Client: How does a binder grip a helical surface where greasy side chains sit among charged ones? My target is a diphthamide synthase domain-containing protein from Fulvivirga.

Its sequence: MNKKKISISWSGGKDSAYALYQLLQSREYEIDSLHTVFDADLKRVGLHGVPEHLIEAQAQAIGFPLRKIYLSKDNSHDTYERTIREFCLKLKAQGIDHVMYGDIFLEDLKAYRDLQLGTVDMEGVYPIWKLNTRELMLNFINDGFKTCVCAANTTMFDKSQAGKTIDDNWLNHLPENVDPCGENGEFHTFVYDGPLFKQPVKFTLGDVVEKTYEYKKTEDDGTEVEMKSSFWFQDIR

My starting minibinder: MRKYIKKLKKLAEGVKKIGGASIIKLSENSRLFVIQIGGKDKYEIWLYNVKTEKFLYIKPKDQEKFLKKLVKEVKKLKQ

Structure prediction before any mutation:
Amino acid sequence: MNKKKISISWSGGKDSAYALYQLLQSREYEIDSLHTVFDADLKRVGLHGVPEHLIEAQAQAIGFPLRKIYLSKDNSHDTYERTIREFCLKLKAQGIDHVMYGDIFLEDLKAYRDLQLGTVDMEGVYPIWKLNTRELMLNFINDGFKTCVCAANTTMFDKSQAGKTIDDNWLNHLPENVDPCGENGEFHTFVYDGPLFKQPVKFTLGDVVEKTYEYKKTEDDGTEVEMKSSFWFQDIR
Amino acid sequence: MRKYIKKLKKLAEGVKKIGGASIIKLSENSRLFVIQIGGKDKYEIWLYNVKTEKFLYIKPKDQEKFLKKLVKEVKKLKQ
């Protein structure tokens, strides 16, 4: 087999799903696996992302093996970097030299991913990089993907938007300051059906709660300020 | 070495945290990636050129001298 082997960075959301869909149409790569980074305690993609059992259900419905990476709660930066590097070295040892990411336009995030992969002589692939985000969303919907909003920034969305399925109507009523793909973190999604899926993923909607996060942001002048970010979180089960 | 990283963050046009990295925007086309890789004052440091999309690794033995020089250069650009 002379095809390049690739593992798919999988968040459970629309961007990784559509990137994978585009990648498959190119026929350039042999897909080894999806891989997902979970919070070790919460068993979710990050703090508010898709729960592990739904990621498993997605992988099963799509028909690729799932590689799971668990990050501990501790805030040690060396723990994060060591864990990711060890995972990449495992892929490399198995002849997998490429990772697909669903990033669209965040330059520094792409540079960070390229740096991390470059330290282990691996290459990132970004099938939807710099595509127009409104056109991408229209194509995503028209291609038959079904996804719901699992997290939404409270300054941009009211509570009723949590749990909604993304369709043309939802897209047409987006606030002007929201990127149609949520690339700046305005909202997060869970994909449960579409052309990648052999069958829809079964899930239920739980409560919608508001969660607030405090973090430190360094301003352009170098000063640190404490910031708050608040989200409507749709529990999905 | 932490001292110079702090000074650069204050002089910078912006700072982002992504994964285990602090990304210090030095100019439109220049970023300093600082990754703490162990105990105190142990870092991977990379200079990134946005236009060429290339990283320059700063060897541990050269880091403090490099950062000290970089602080001076960034201060001159702001005058």

Consultant: It has to cover the nonpolar patch while giving the neighboring charges partners, and this binder approaches with the face of a β-sheet. However believable, all the structures and binding effects here are computed, not measured. Each step is compared with the incumbent, the best design so far.

Client: What do K9→M and L77→E in the binder do to binding?

Consultant: They are predicted to weaken it. Both sit in binder helices. K9 only grazes the target's T218, and M9 has no steady contact, nor does either residue at 77. The contacts don't explain the loss, and the starting design stays the incumbent.

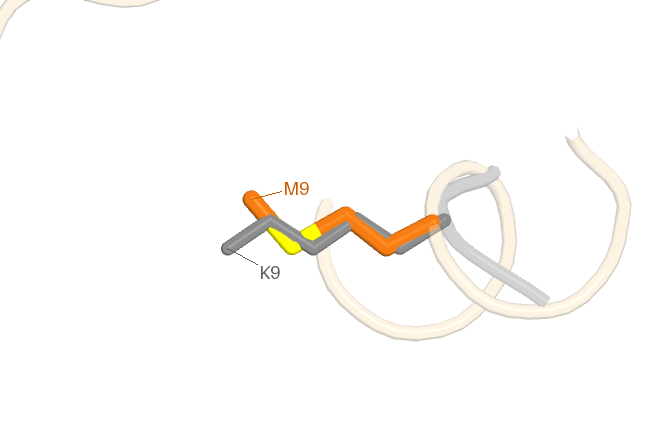
K9→M has no target residue near enough to draw; close-ups show old side chains in gray, new ones in orange and target residues in blue. Each close-up shows one of several predicted models, with close polar atoms joined by dashes; the discussion ignores those that don't recur across predictions.

Client: True or false: I18→Y would favor binding.

Consultant: False; predicted binding is about the same. On strand 1, tyrosine rests against the target's D108, L109 and Y112, just as isoleucine does. The binder's I37 gains a backbone hydrogen bond to the target's R82, without evident benefit, so the incumbent stands.

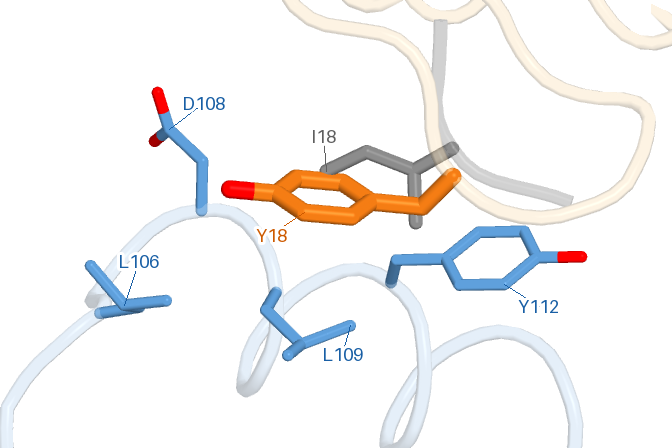
I18→Y with the target's L106, D108, L109 and Y112.

Client: Is E13→N with G20→K harmful or helpful?

Consultant: Very harmful, the predictions say. E13, on strand 1, has no steady contact, while the loop residue G20 makes a backbone hydrogen bond to the target's E81. The variant has no reliable placement on the target. Lysine may crowd a close approach that glycine allows, but the mutations aren't separated.

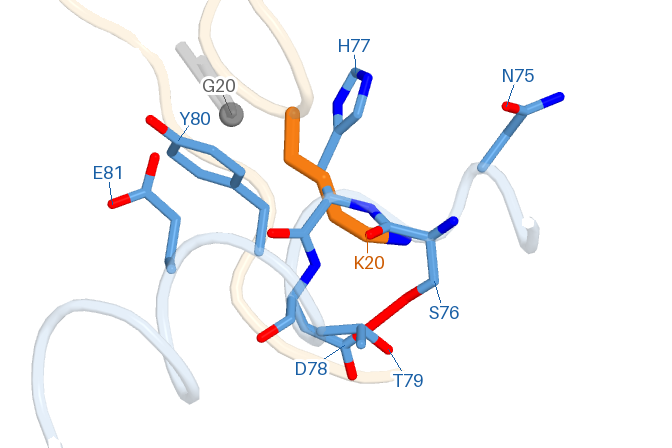
G20→K, laid onto the incumbent's pose, with the target's stretch from N75 to E81.

Client: Would the binder bind better or worse after I24→L?

Consultant: Worse, as modelled. I24, on strand 2, makes no lasting target contact, yet leucine leaves the docking uncertain. The contacts offer no explanation, though leucine's weaker preference for strands might matter.

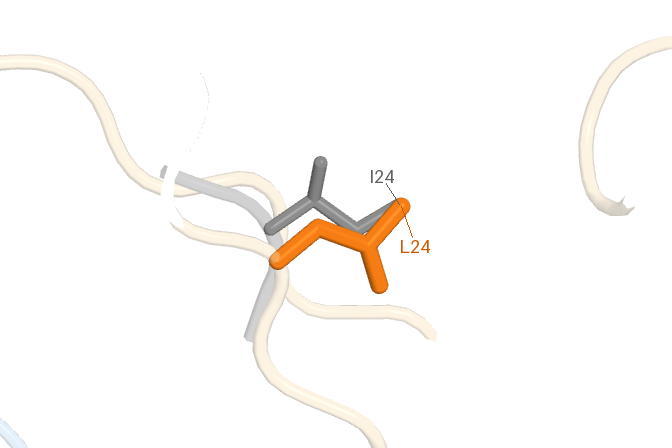
I24→L, with no target residue close enough to show.

Client: Suppose I23→T and E44→R were present. Would this be a poorer binder?

Consultant: Yes, it is expected to be. I23, on strand 2, leans on the target's D108, and E44, on strand 4, forms a salt bridge with its R85. No dependable complex emerges for the variant. Threonine offers less nonpolar surface and arginine could repel R85; either might be responsible.

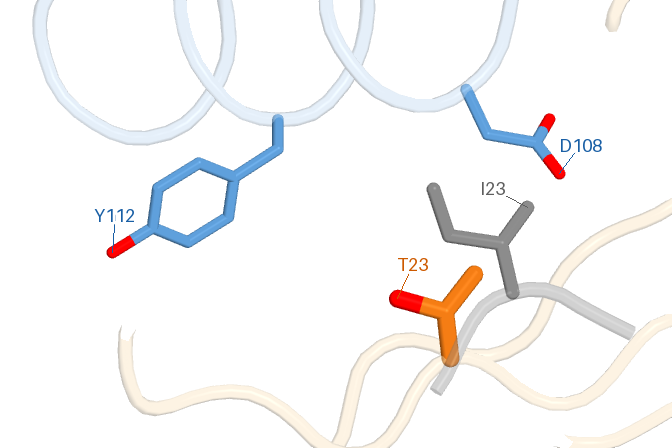
I23→T with the target's D108 and Y112.

Client: With K16→Y and Y48→M, would it hold on more firmly?

Consultant: No, far less firmly in the prediction. K16, on strand 1, lies against the target's D108 and pairs with its charge, while Y48, on strand 4, covers its A111. The variant cannot be placed with confidence. Tyrosine can't replace lysine's charge, but this pair alone doesn't assign the blame.

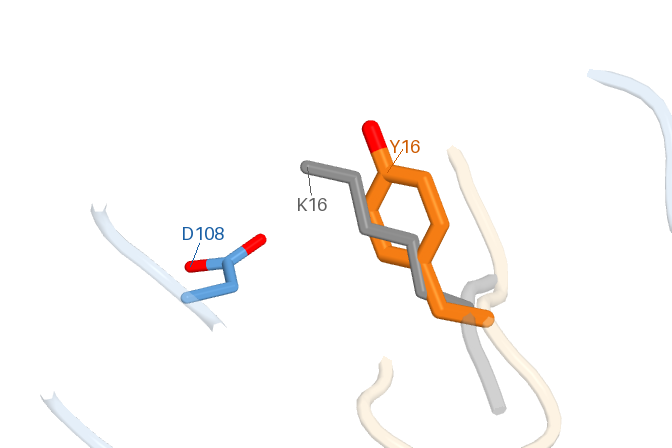
K16→Y, overlaid on the incumbent's pose, beside the target's D108.

Client: What does W46→Y do to binding?

Consultant: It weakens computed binding. The tryptophan on strand 4 spans the target's L115 and T119, whereas tyrosine reaches only L115. The binder's K16 also loses its packing against D108. The smaller ring probably covers too little of the patch.

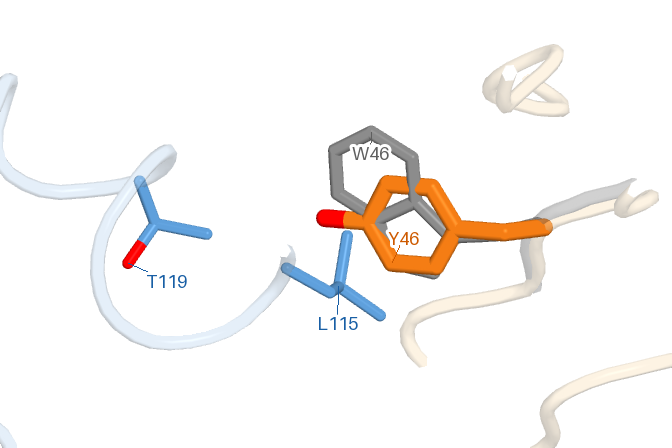
W46→Y with the target's L115 and T119.

Client: True or false: Y48→M alone would favor binding.

Consultant: False; it is predicted to disfavor binding strongly. Tyrosine sits against the target's A111, and with methionine the binding geometry is unresolved. This mutation could therefore account for the earlier pair's loss, though that doesn't show K16→Y to be harmless.

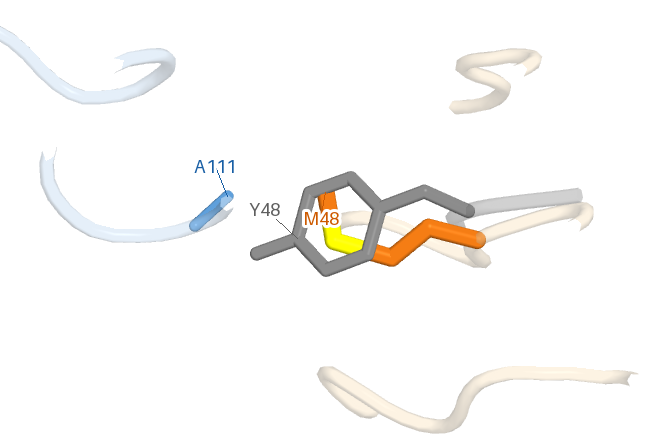
Y48→M beside the target's A111.

Client: Is E44→Y harmful or helpful?

Consultant: Neither, apparently; modelled binding holds steady. The salt bridge to the target's R85 disappears, tyrosine finds no steady partner, and the binder's W46 loses touch with T119. That bridge seems dispensable, but the mutation isn't kept.

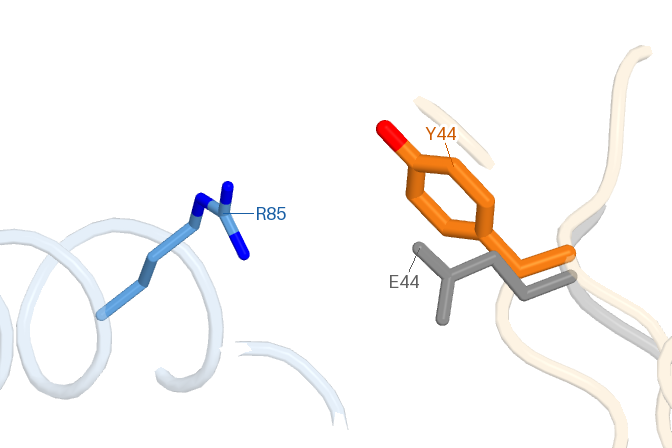
E44→Y beside the target's R85.

Client: Would binding be better or worse after I35→Y?

Consultant: Far worse, by prediction. I35, on strand 3, nestles against the target's E81, and the tyrosine variant finds no convincing fit. The ring may be too bulky for that space.

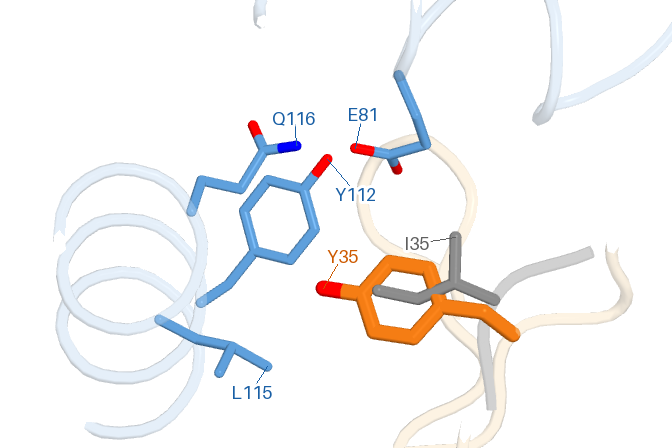
I35→Y with the target's E81, Y112, L115 and Q116.

Client: Suppose it carried K16→R. Would it become a poorer binder?

Consultant: Yes, a poorer one, as computed. Lysine both packs and pairs with the target's D108, whereas arginine leaves the binder's position in doubt. Both are positive, so lysine's shape or reach presumably matters too.

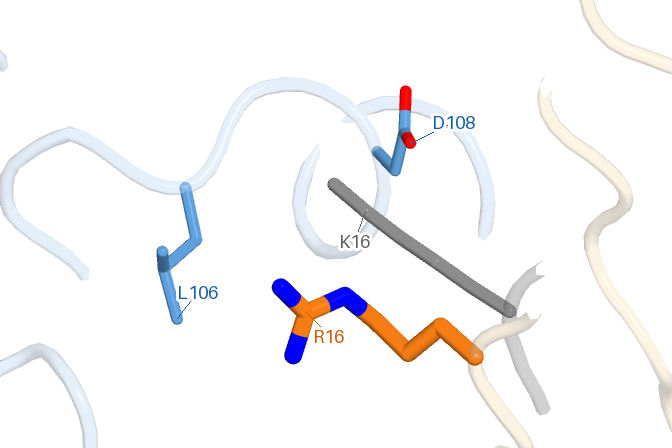
K16→R with the target's L106 and D108.

Client: Would I18→Y with G38→D give a firmer hold?

Consultant: Yes, a far firmer predicted hold, and this becomes the incumbent. Y18 keeps the packing against the target's D108, L109 and Y112 and adds a backbone hydrogen bond to Y112. In a binder loop, G38 merely brushes the target's D78, but D38 forms a salt bridge with its R82. Since I18→Y alone changes little, the aspartate seems to make the difference, by itself or together with the tyrosine.

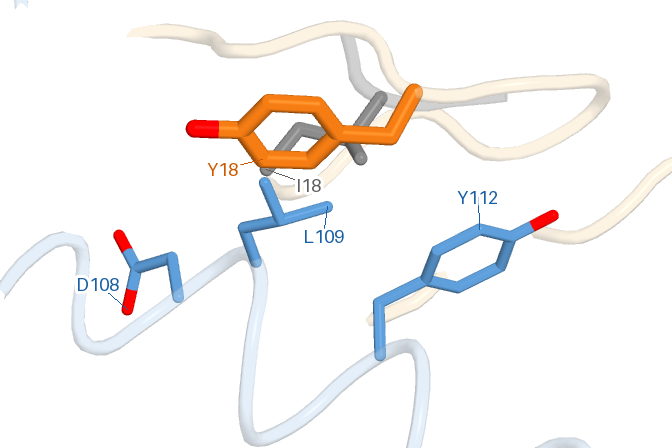
I18→Y with the target's D108, L109 and Y112.

Client: What do V15→H and R31→Y do to this incumbent?

Consultant: They greatly weaken its expected binding. Position 15, on strand 1, skims the target's T218 either way. On strand 3, R31's salt bridge to the target's D108 gives way to simple packing by tyrosine. The lost charge pair is the likelier cause, though it isn't isolated, and new contact between the binder's I23 and the target's Y112 doesn't compensate.

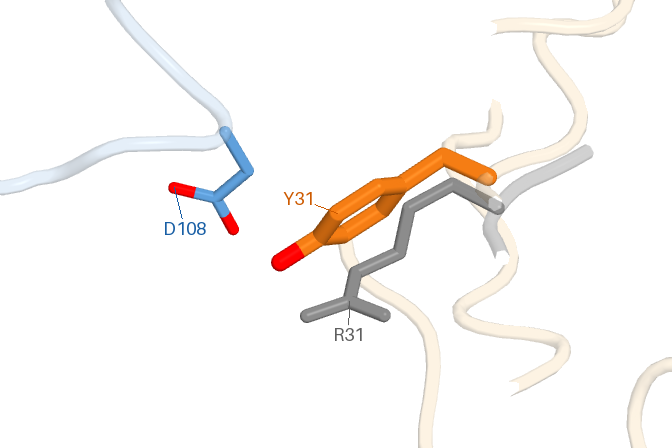
R31→Y beside the target's D108.

Client: True or false: Q36→N with F55→V would favor binding.

Consultant: False; modelled binding falls sharply. F55, on strand 5, covers the target's A111 and L115, while valine scarcely reaches L115. On strand 3, Q36 lightly touches the target's T79 and E81, and asparagine only T79. Lost nonpolar coverage is the plausible cause, although both side chains shrink at once.

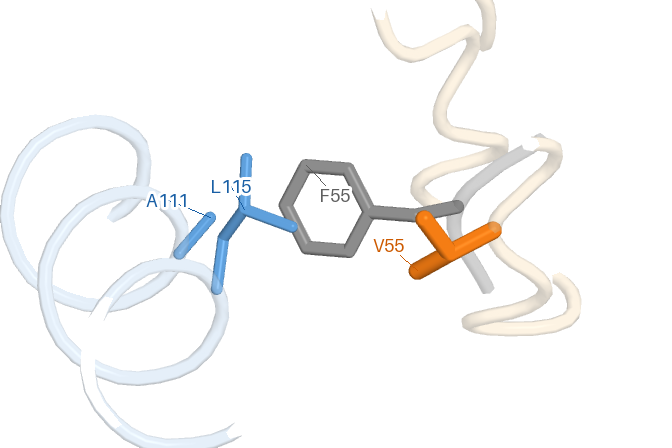
F55→V with the target's A111 and L115.

Client: Is G19→N with E44→D harmful or helpful?

Consultant: Predicted to be very harmful. The loop residue G19 just meets the target's Y80, E81 and Y112, and E44 pairs with its R85. The variant has no trustworthy bound arrangement. Because E44→Y gives up that bridge at little cost, crowding at 19 is my suspicion, though aspartate could contribute.

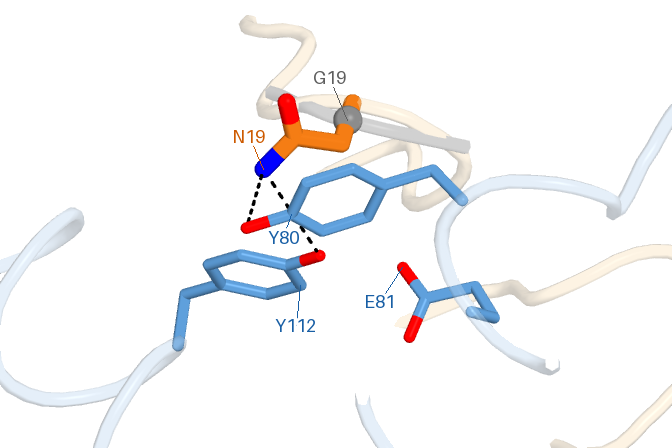
G19→N with the target's Y80, E81 and Y112.

Client: Would it bind better or worse after Y48→R?

Consultant: Better, according to the prediction, so the mutation is kept. Arginine lies against the target's A111 as tyrosine does, so the contacts don't explain the gain. Both have polar tips that methionine lacks, which may suit this spot, although methionine appears only on the earlier incumbent.

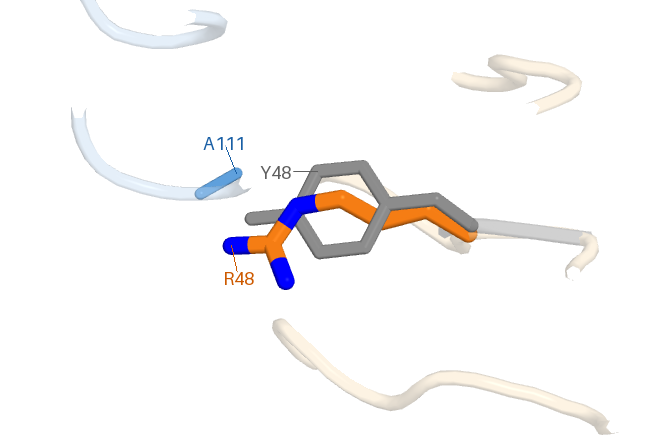
Y48→R beside the target's A111.

Client: Which design comes out best overall?

Consultant: The one carrying I18→Y, G38→D and Y48→R, predicted to bind far better than the start, with a confidently modelled interface. Neither D38's salt bridge nor Y18's hydrogen bond appears among its contacts, so those explanations remain tentative.

Its sequence: MRKYIKKLKKLAEGVKKYGGASIIKLSENSRLFVIQIDGKDKYEIWLRNVKTEKFLYIKPKDQEKFLKKLVKEVKKLKQ

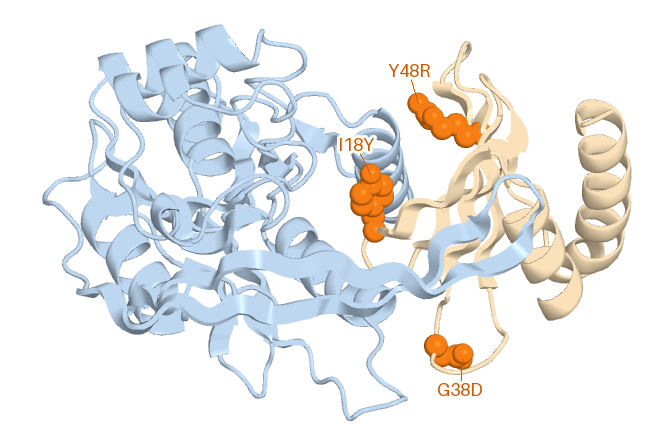
The final complex, with the target in pale blue, the binder in pale orange and the side chains from I18→Y, G38→D and Y48→R as orange spheres.

Client: So what does this target want from a binder?

Consultant: The predictions favor a sheet that covers the target's A111, Y112 and L115 with large aromatics, here F33, W46 and F55, and meets its D108 with K16 and R31. The binder's A21, I23 and I35 fill in the packing, with isoleucine or tyrosine at 18. They also favor aspartate at 38, at least alongside Y18, and arginine at 48, while the salt bridge from 44 looks optional.

They disfavor methionine at 48, tyrosine at 35 or 46, leucine at 24 and even arginine at 16. Less certainly, because the evidence comes from paired mutations, they argue against shrinking F55, removing R31's charge, or adding side chains at G19 and G20, where the binder's loop runs close to the target.